# Side-chain substitutions in a nanobody designed against CutA

The target was the bacterial divalent-cation tolerance protein CutA.

Target sequence: MTELDPITVILTSVGTEQQAVEISEELITRRLATCVNIVPCLRSIYRWKGKVCEDTEYLLLIKAPASLFDAVSETIRELHSYELPEIMALPVERAEQAFHQWVVGSVAHDEE

Starting nanobody, numbered sequentially along the chain: EVQLVESGGGLVQAGGSLRLSCVASGIILEKNLMAWYRQPPGNERDWVATIYKTHIAYADSVKGRFTVSRDNAKNTLYLQMNSLEPEDTATYYCWDITNRIWGQGTLVTVSS

Backbone model:
Amino acid sequence: MTELDPITVILTSVGTEQQAVEISEELITRRLATCVNIVPCLRSIYRWKGKVCEDTEYLLLIKAPASLFDAVSETIRELHSYELPEIMALPVERAEQAFHQWVVGSVAHDEE
Amino acid sequence: EVQLVESGGGLVQAGGSLRLSCVASGIILEKNLMAWYRQPPGNERDWVATIYKTHIAYADSVKGRFTVSRDNAKNTLYLQMNSLEPEDTATYYCWDITNRIWGQGTLVTVSS
Repeated sequence: MTELDPITVILTSVGTEQQAVEISEELITRRLATCVNIVPCLRSIYRWKGKVCEDTEYLLLIKAPASLFDAVSETIRELHSYELPEIMALPVERAEQAFHQWVVGSVAHDEE
Repeated sequence: EVQLVESGGGLVQAGGSLRLSCVASGIILEKNLMAWYRQPPGNERDWVATIYKTHIAYADSVKGRFTVSRDNAKNTLYLQMNSLEPEDTATYYCWDITNRIWGQGTLVTVSS
């Protein structure tokens, strides 16, 4: 059995449920991510252009192999309305084996 | 100045083959996130395949019959379509997701 690609959780925040669904569906359709959790009711407080801002947003938890981070990021930027969208990856230290295989097996693969 | 031009479409009998080309100018495709989409008459565009570097994925409806490839020397993306069925009749588009550019499309008609 070959070594499995490392997986990651990619985080991004969007302002509307419609955009959250659109980004999630496109990532799954294009086989760039396996699973996206959409967490509603995210309260974001931040400083932007000299002002303290507050928004109610949606948090996307995107499960994908780490090797596809740049492709996921490009898709998010394509569809995201923000000037500077939040896109960060958290490495997955450990995952249950069947879940790991599902994440890796459900996305675009290296051709041999 | 930047454009994608598809070619290779036409009329083909069921069971036949076609190779579509997508030639880029003004950009280099080698590392770009690219996709093939198709729009059947009177329907929405459907995802066909994704290519990112060496990672490739196909829609279930075309897996095993269609092959995507990239010729970096010619700055060209290909879609080899084998065992064509009438349900494959559509206008086929290449999509450079990285640069957010669609081609003009090439019509494929599969007769029974």

All structures and outcomes described here were computed, and no affinity was measured.

## CDR1 and CDR2 against the target's loops and helix

The first mutant, Thr54Glu+Ile56Leu, altered CDR2. Thr54 had hydrogen-bonded to target Asp110 and to the backbone of Glu111, while Ile56 had formed a backbone hydrogen bond with target His109 and rested against Glu111. Scoring suggested poorer binding than for the starting design, which remained the current lead. The mutant could not be placed reliably. A glutamate beside the target's acidic tail may have been repelled, although the two substitutions were not separated.

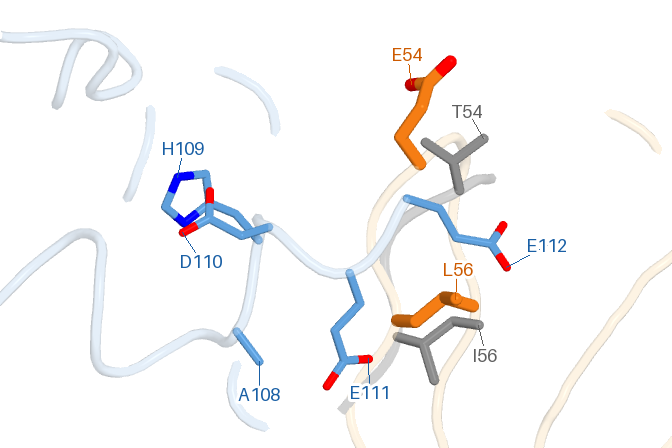
Thr54Glu+Ile56Leu near target His109, Asp110 and Glu111, with old side chains in gray, new ones in orange and target residues in blue. These views use one predicted model apiece and draw its polar contacts as dashes; the discussion ignores those that don't recur across predictions.

Leu33Phe replaced a CDR1 leucine that lay against target Leu32, Ala71 and Glu74. Versus the current lead, this mutant was probably the weaker binder. Its position on the target was uncertain. Phenylalanine kept the hydrophobic character, but its rigid ring may have fitted poorly between the target's loop and helix.

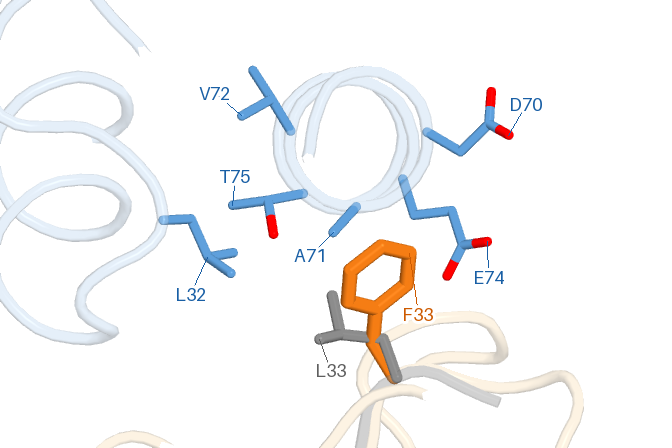
Leu33Phe, overlaid on the earlier design's pose, near target Leu32, Ala71 and Glu74.

Ala57Ile enlarged a CDR2 residue in contact with target Arg31 and Ala108. The substitution was predicted to be affinity-reducing, and no dependable complex emerged. The gap between these two target loops plausibly had room for a methyl group but not for a larger, branched side chain.

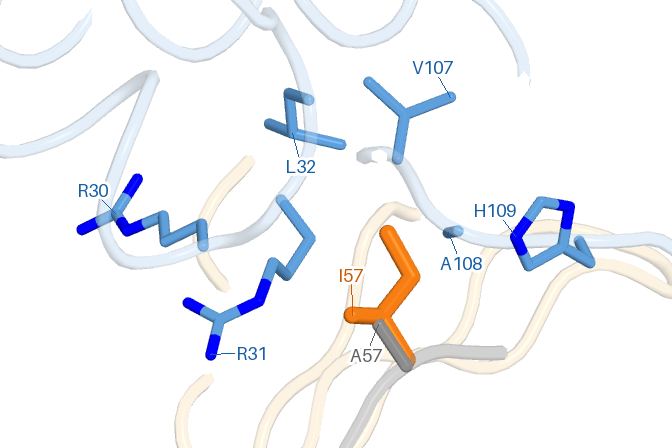
Ala57Ile, overlaid on the earlier design's pose, near target Arg31 and Ala108.

Tyr52His+Tyr58Phe changed two CDR2 tyrosines, of which Tyr52 had leaned on target Ala71 and Tyr58 had only grazed target Arg31. The computation pointed to poorer binding and left the docking unresolved. The smaller, more polar histidine may have covered Ala71 less well, but neither substitution could be blamed individually.

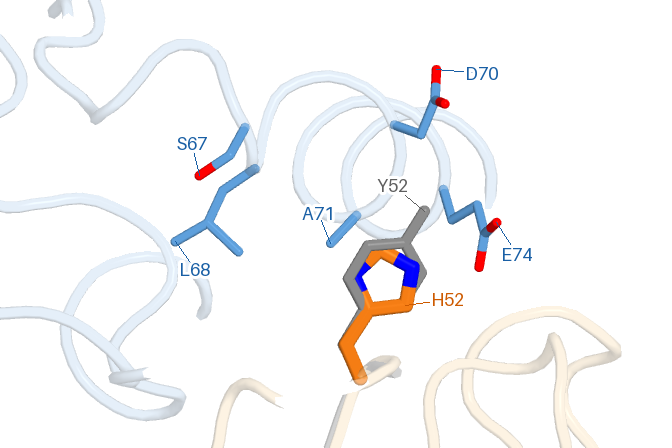
Tyr52His, overlaid on the earlier design's pose, near target Leu68 and Ala71.

## CDR3 and the neighboring CDR1 and CDR2 contacts

Ile97Gly removed a CDR3 side chain that had rested on target Arg30. This mutant was expected to bind more weakly than the current lead, and its orientation was poorly defined. Isoleucine can shield the aliphatic part of an arginine, whereas glycine offers no such cover and may also have loosened the loop.

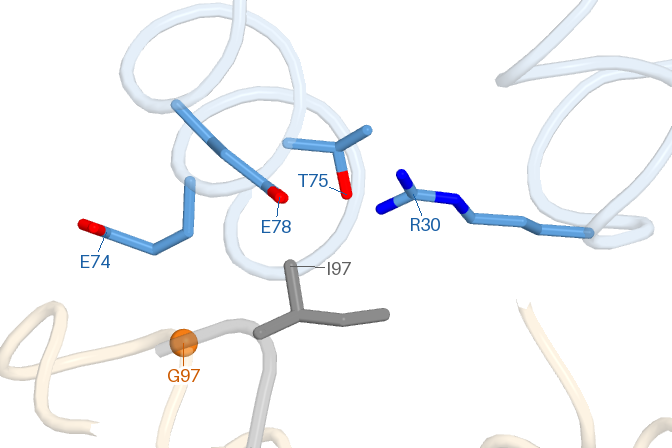
Ile97Gly near target Arg30 and Glu78.

Leu33Arg+His55Val combined changes in CDR1 and CDR2. Leu33 had touched target Leu32, Ala71 and Glu74, while His55 had hydrogen-bonded to target Ser67 and Asp110 and lain against Leu68, Ala108 and His109. The pair was classified as affinity-reducing in the predictions, with no credible binding mode. Arginine brought charge to a largely nonpolar contact and valine could not form side-chain hydrogen bonds, so either might have been responsible.

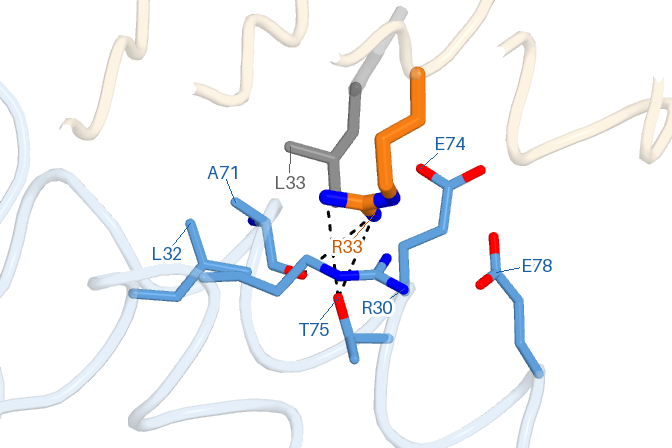
Leu33Arg near target Leu32, Ala71 and Glu74.

Tyr52Gly deleted the CDR2 ring that covered target Ala71. Scoring indicated poorer binding, and the nanobody could not be located on the target with confidence. As this substitution was made alone, it implied that the tyrosine mattered, through its contact surface or by holding CDR2 in shape.

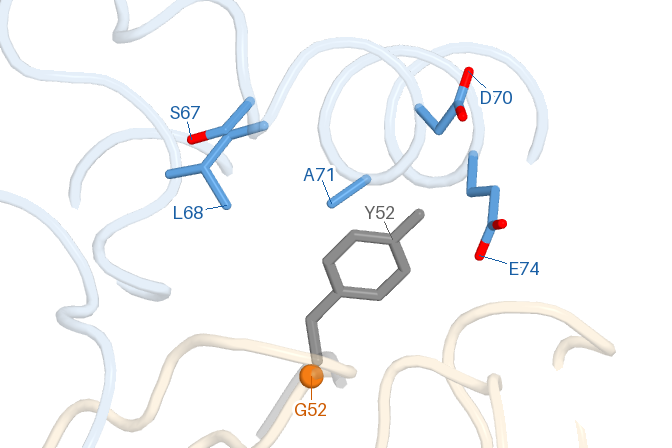
Tyr52Gly, overlaid on the earlier design's pose, near target Leu68 and Ala71.

His55Arg replaced the CDR2 histidine that had bonded to target Ser67 and Asp110 and touched Leu68, Ala108 and His109. The mutant was predicted to be the stronger binder and became the current lead. Arg55 gave up the bond to Asp110 but kept the other contacts, adding a salt bridge with target Asp5 and a hydrogen bond to the backbone of Ala108. Binder Tyr52 also came into contact with target Leu68. Arginine's reach and multiple hydrogen-bond donors probably allowed it to link several target loops at once.

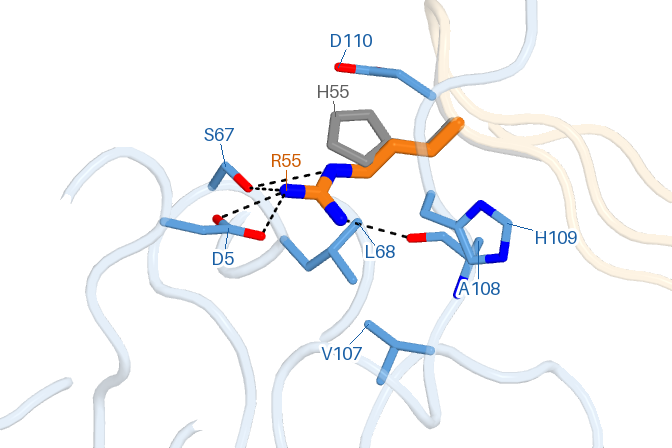
His55Arg near target Asp5, Ser67, Leu68, Ala108 and Asp110.

Leu33Ile, made on this Arg55 background, exchanged the CDR1 leucine, now touching target Leu32 and Ala71, for its isomer. The substitution was predicted to be strongly affinity-reducing and yielded no trustworthy complex. Size and hydrophobicity were conserved, so moving the branch closer to the backbone had presumably spoiled the fit.

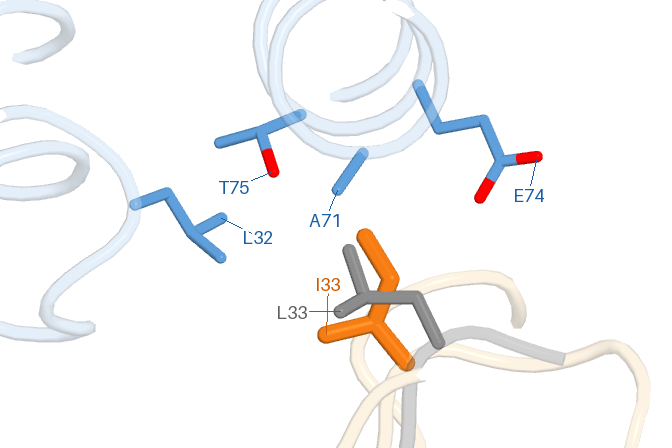
Leu33Ile near target Leu32 and Ala71.

## CDR2 and CDR3 around target Arg30 and Arg31

Tyr58Phe+Trp95Lys was examined next. In the current lead, CDR2 Tyr58 only brushed target Arg31 and Glu111, and CDR3 Trp95 lay against target Glu78. Scoring suggested much better binding, and both substitutions were carried forward with Arg55 as the new lead. Phe58 remained marginal to the interface, while Lys95 formed a salt bridge with Glu78 despite approaching the like charge of target Arg30. That ion pair was the more obvious explanation, although neither substitution was tested alone.

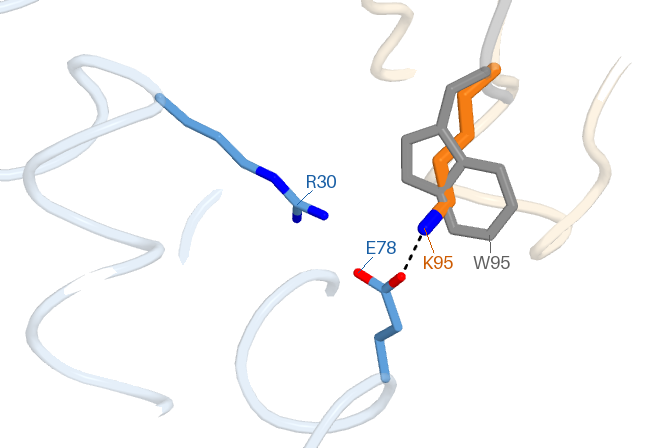
Trp95Lys near target Arg30 and Glu78.

Thr50Trp+Tyr52Asn altered two CDR2 residues. Thr50 had hydrogen-bonded to the backbone of target Arg30, and Tyr52 had covered target Leu68 and Ala71. Versus the current lead, the mutant was probably a far weaker binder, and its placement was unreliable. Tryptophan replaced a small hydroxyl-bearing side chain with considerable bulk, while asparagine removed an aromatic surface, and either could have disrupted the fit.

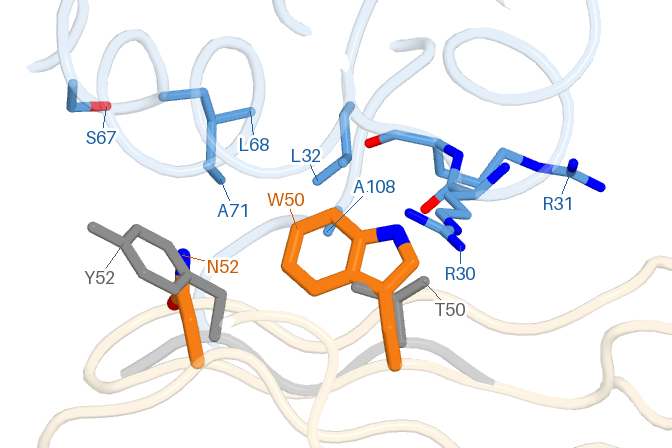
Thr50Trp+Tyr52Asn, overlaid on the earlier design's pose, near target Arg30, Leu68 and Ala71.

## The nonpolar surface around target Leu32 and Ala71

Leu33Met+Ala57Leu changed the CDR1 contact with target Leu32 and Ala71 together with the CDR2 contact with target Arg31 and Ala108. The computed effect was a large reduction in affinity, with no well-defined complex. Leucine may have crowded position 57, as isoleucine had seemed to, but the methionine confounded that reading.

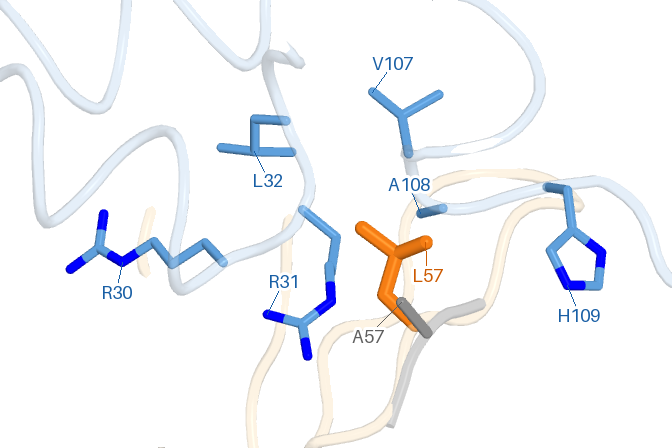
Ala57Leu, overlaid on the earlier design's pose, near target Arg31 and Ala108.

Leu33Met was then made alone, again replacing the leucine against target Leu32 and Ala71. Scoring suggested much poorer binding, and the docking remained uncertain. The flexible, unbranched methionine apparently could not reproduce leucine's fit. Since it sufficed for a large predicted loss, the preceding double mutant said little about Ala57Leu.

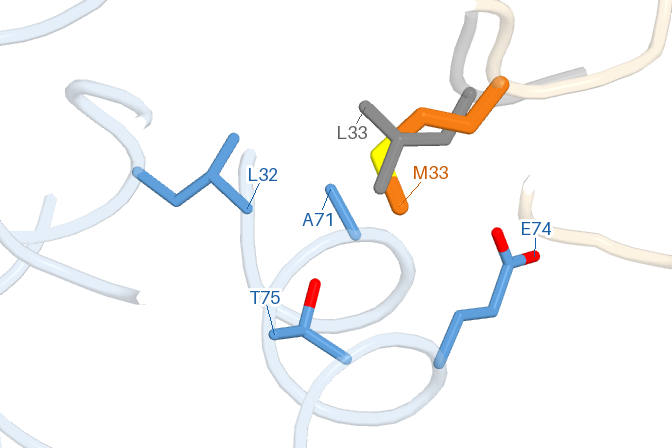
Leu33Met near target Leu32 and Ala71.

Leu33Asn put a polar side chain of similar shape in place of the same contact with target Leu32 and Ala71. The mutant was expected to bind far more weakly than the current lead. Asn33 touched Ala71 and hydrogen-bonded to its backbone, and binder Ile97 gained a contact with target Glu74, but the contact with Leu32 disappeared. The new bond probably did not repay the cost of burying an amide and losing nonpolar packing.

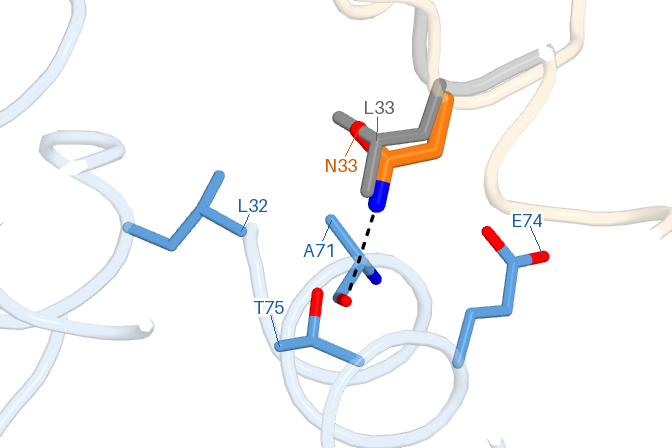
Leu33Asn near target Leu32 and Ala71.

Tyr52Lys replaced the CDR2 ring lying over target Leu68 and Ala71. It was classified as strongly affinity-reducing in the predictions, and no convincing orientation was found. Consistent with the other replacements of Tyr52, a slender, charged side chain seemed a poor stand-in for a broad ring on this nonpolar patch.

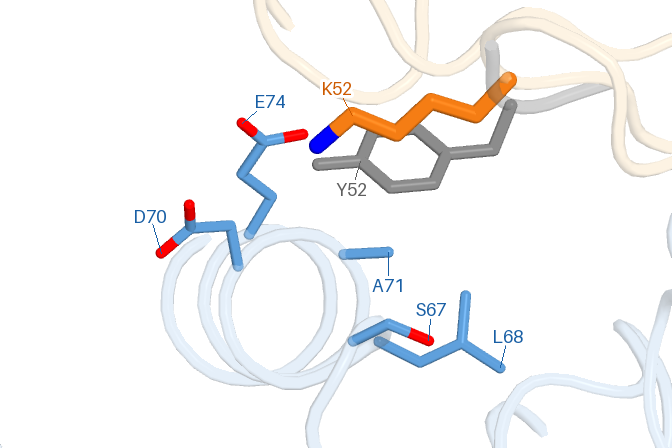
Tyr52Lys, overlaid on the earlier design's pose, near target Leu68 and Ala71.

## Contacts near target Asp5 and Glu74

Arg55Thr shortened the CDR2 residue that paired with target Asp5, hydrogen-bonded to Ser67 and the Ala108 backbone, and lay along Leu68, Ala108 and His109. The computation suggested much poorer binding and gave no reliable complex. Threonine, short and uncharged like the valine tried earlier, was probably unable to span these partners.

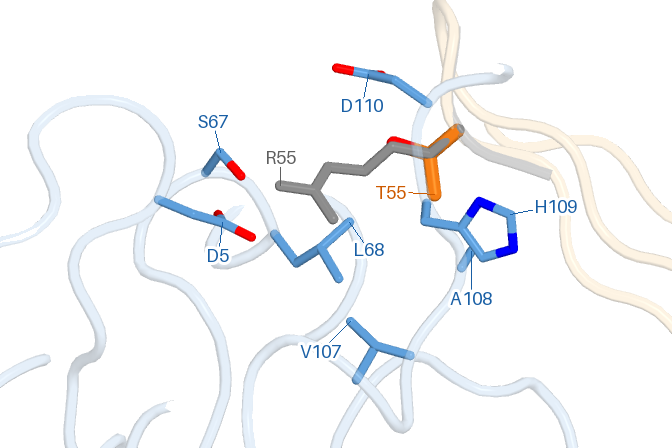
Arg55Thr, overlaid on the earlier design's pose, near target Asp5, Ser67 and Ala108.

Arg55Lys+Thr98Lys replaced the same arginine, with its bonds to target Asp5, Ser67 and Ala108, and a CDR3 threonine that touched and hydrogen-bonded to target Glu74. The mutant was probably about as good a binder as the current lead, which was retained. Lys55 lost those bonds but still lay along target Leu68, Ala108 and His109, and it formed a salt bridge with Asp110. Lys98 touched Glu74 without a hydrogen bond, and binder Ile97 gained a contact with target Glu78. A long, positive side chain thus appeared to suit position 55 with either aspartate as its partner, although the two substitutions could have offset each other.

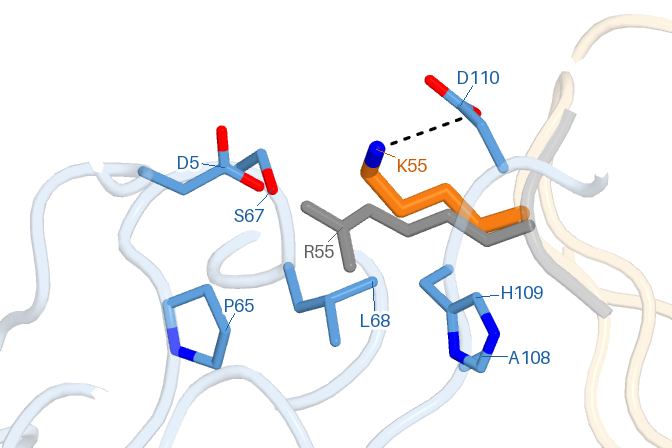
Arg55Lys near target Asp5, Leu68, His109 and Asp110.

## The interface as a whole

The best design overall was His55Arg+Tyr58Phe+Trp95Lys, which had a confidently modelled interface and was predicted to bind far better than the starting nanobody.

Final sequence: EVQLVESGGGLVQAGGSLRLSCVASGIILEKNLMAWYRQPPGNERDWVATIYKTRIAFADSVKGRFTVSRDNAKNTLYLQMNSLEPEDTATYYCKDITNRIWGQGTLVTVSS

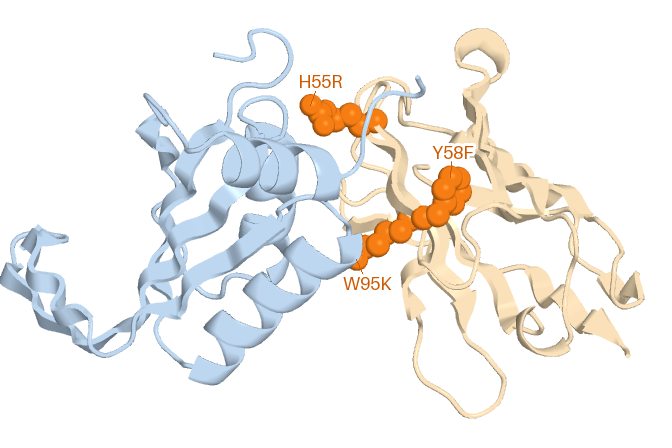
The final complex, with the target in pale blue, the binder in pale orange and the side chains that differ from the start as orange spheres.

The predictions favored positive charge directed at the target's acidic residues. Binder position 55 was best served by a long, basic side chain within reach of target Asp5 or Asp110, with arginine the best-supported choice. Lysine at position 95, facing target Glu78, was favored in combination with Phe58.

The nonpolar contacts called for particular shapes: leucine at binder position 33 against target Leu32 and Ala71, tyrosine at 52 over Leu68 and Ala71, a small alanine at 57 between Arg31 and Ala108, and isoleucine at 97 on Arg30. In the final model, the binder's framework also contributed through Tyr37, Trp47 and Asp60, which engaged target residues from Glu26 to Arg31 but were never varied. Binder Thr50, Thr54, Ile56, Thr98 and Arg100 supplied further hydrogen bonds, though none was tested alone.

The predictions argued against even conservative replacement of Leu33, loss of the side chain at 52 or 97, added bulk at 57 and a short residue at 55. More tentatively, they also disfavored bulk at 50 and negative charge at 54, beside the target's acidic tail.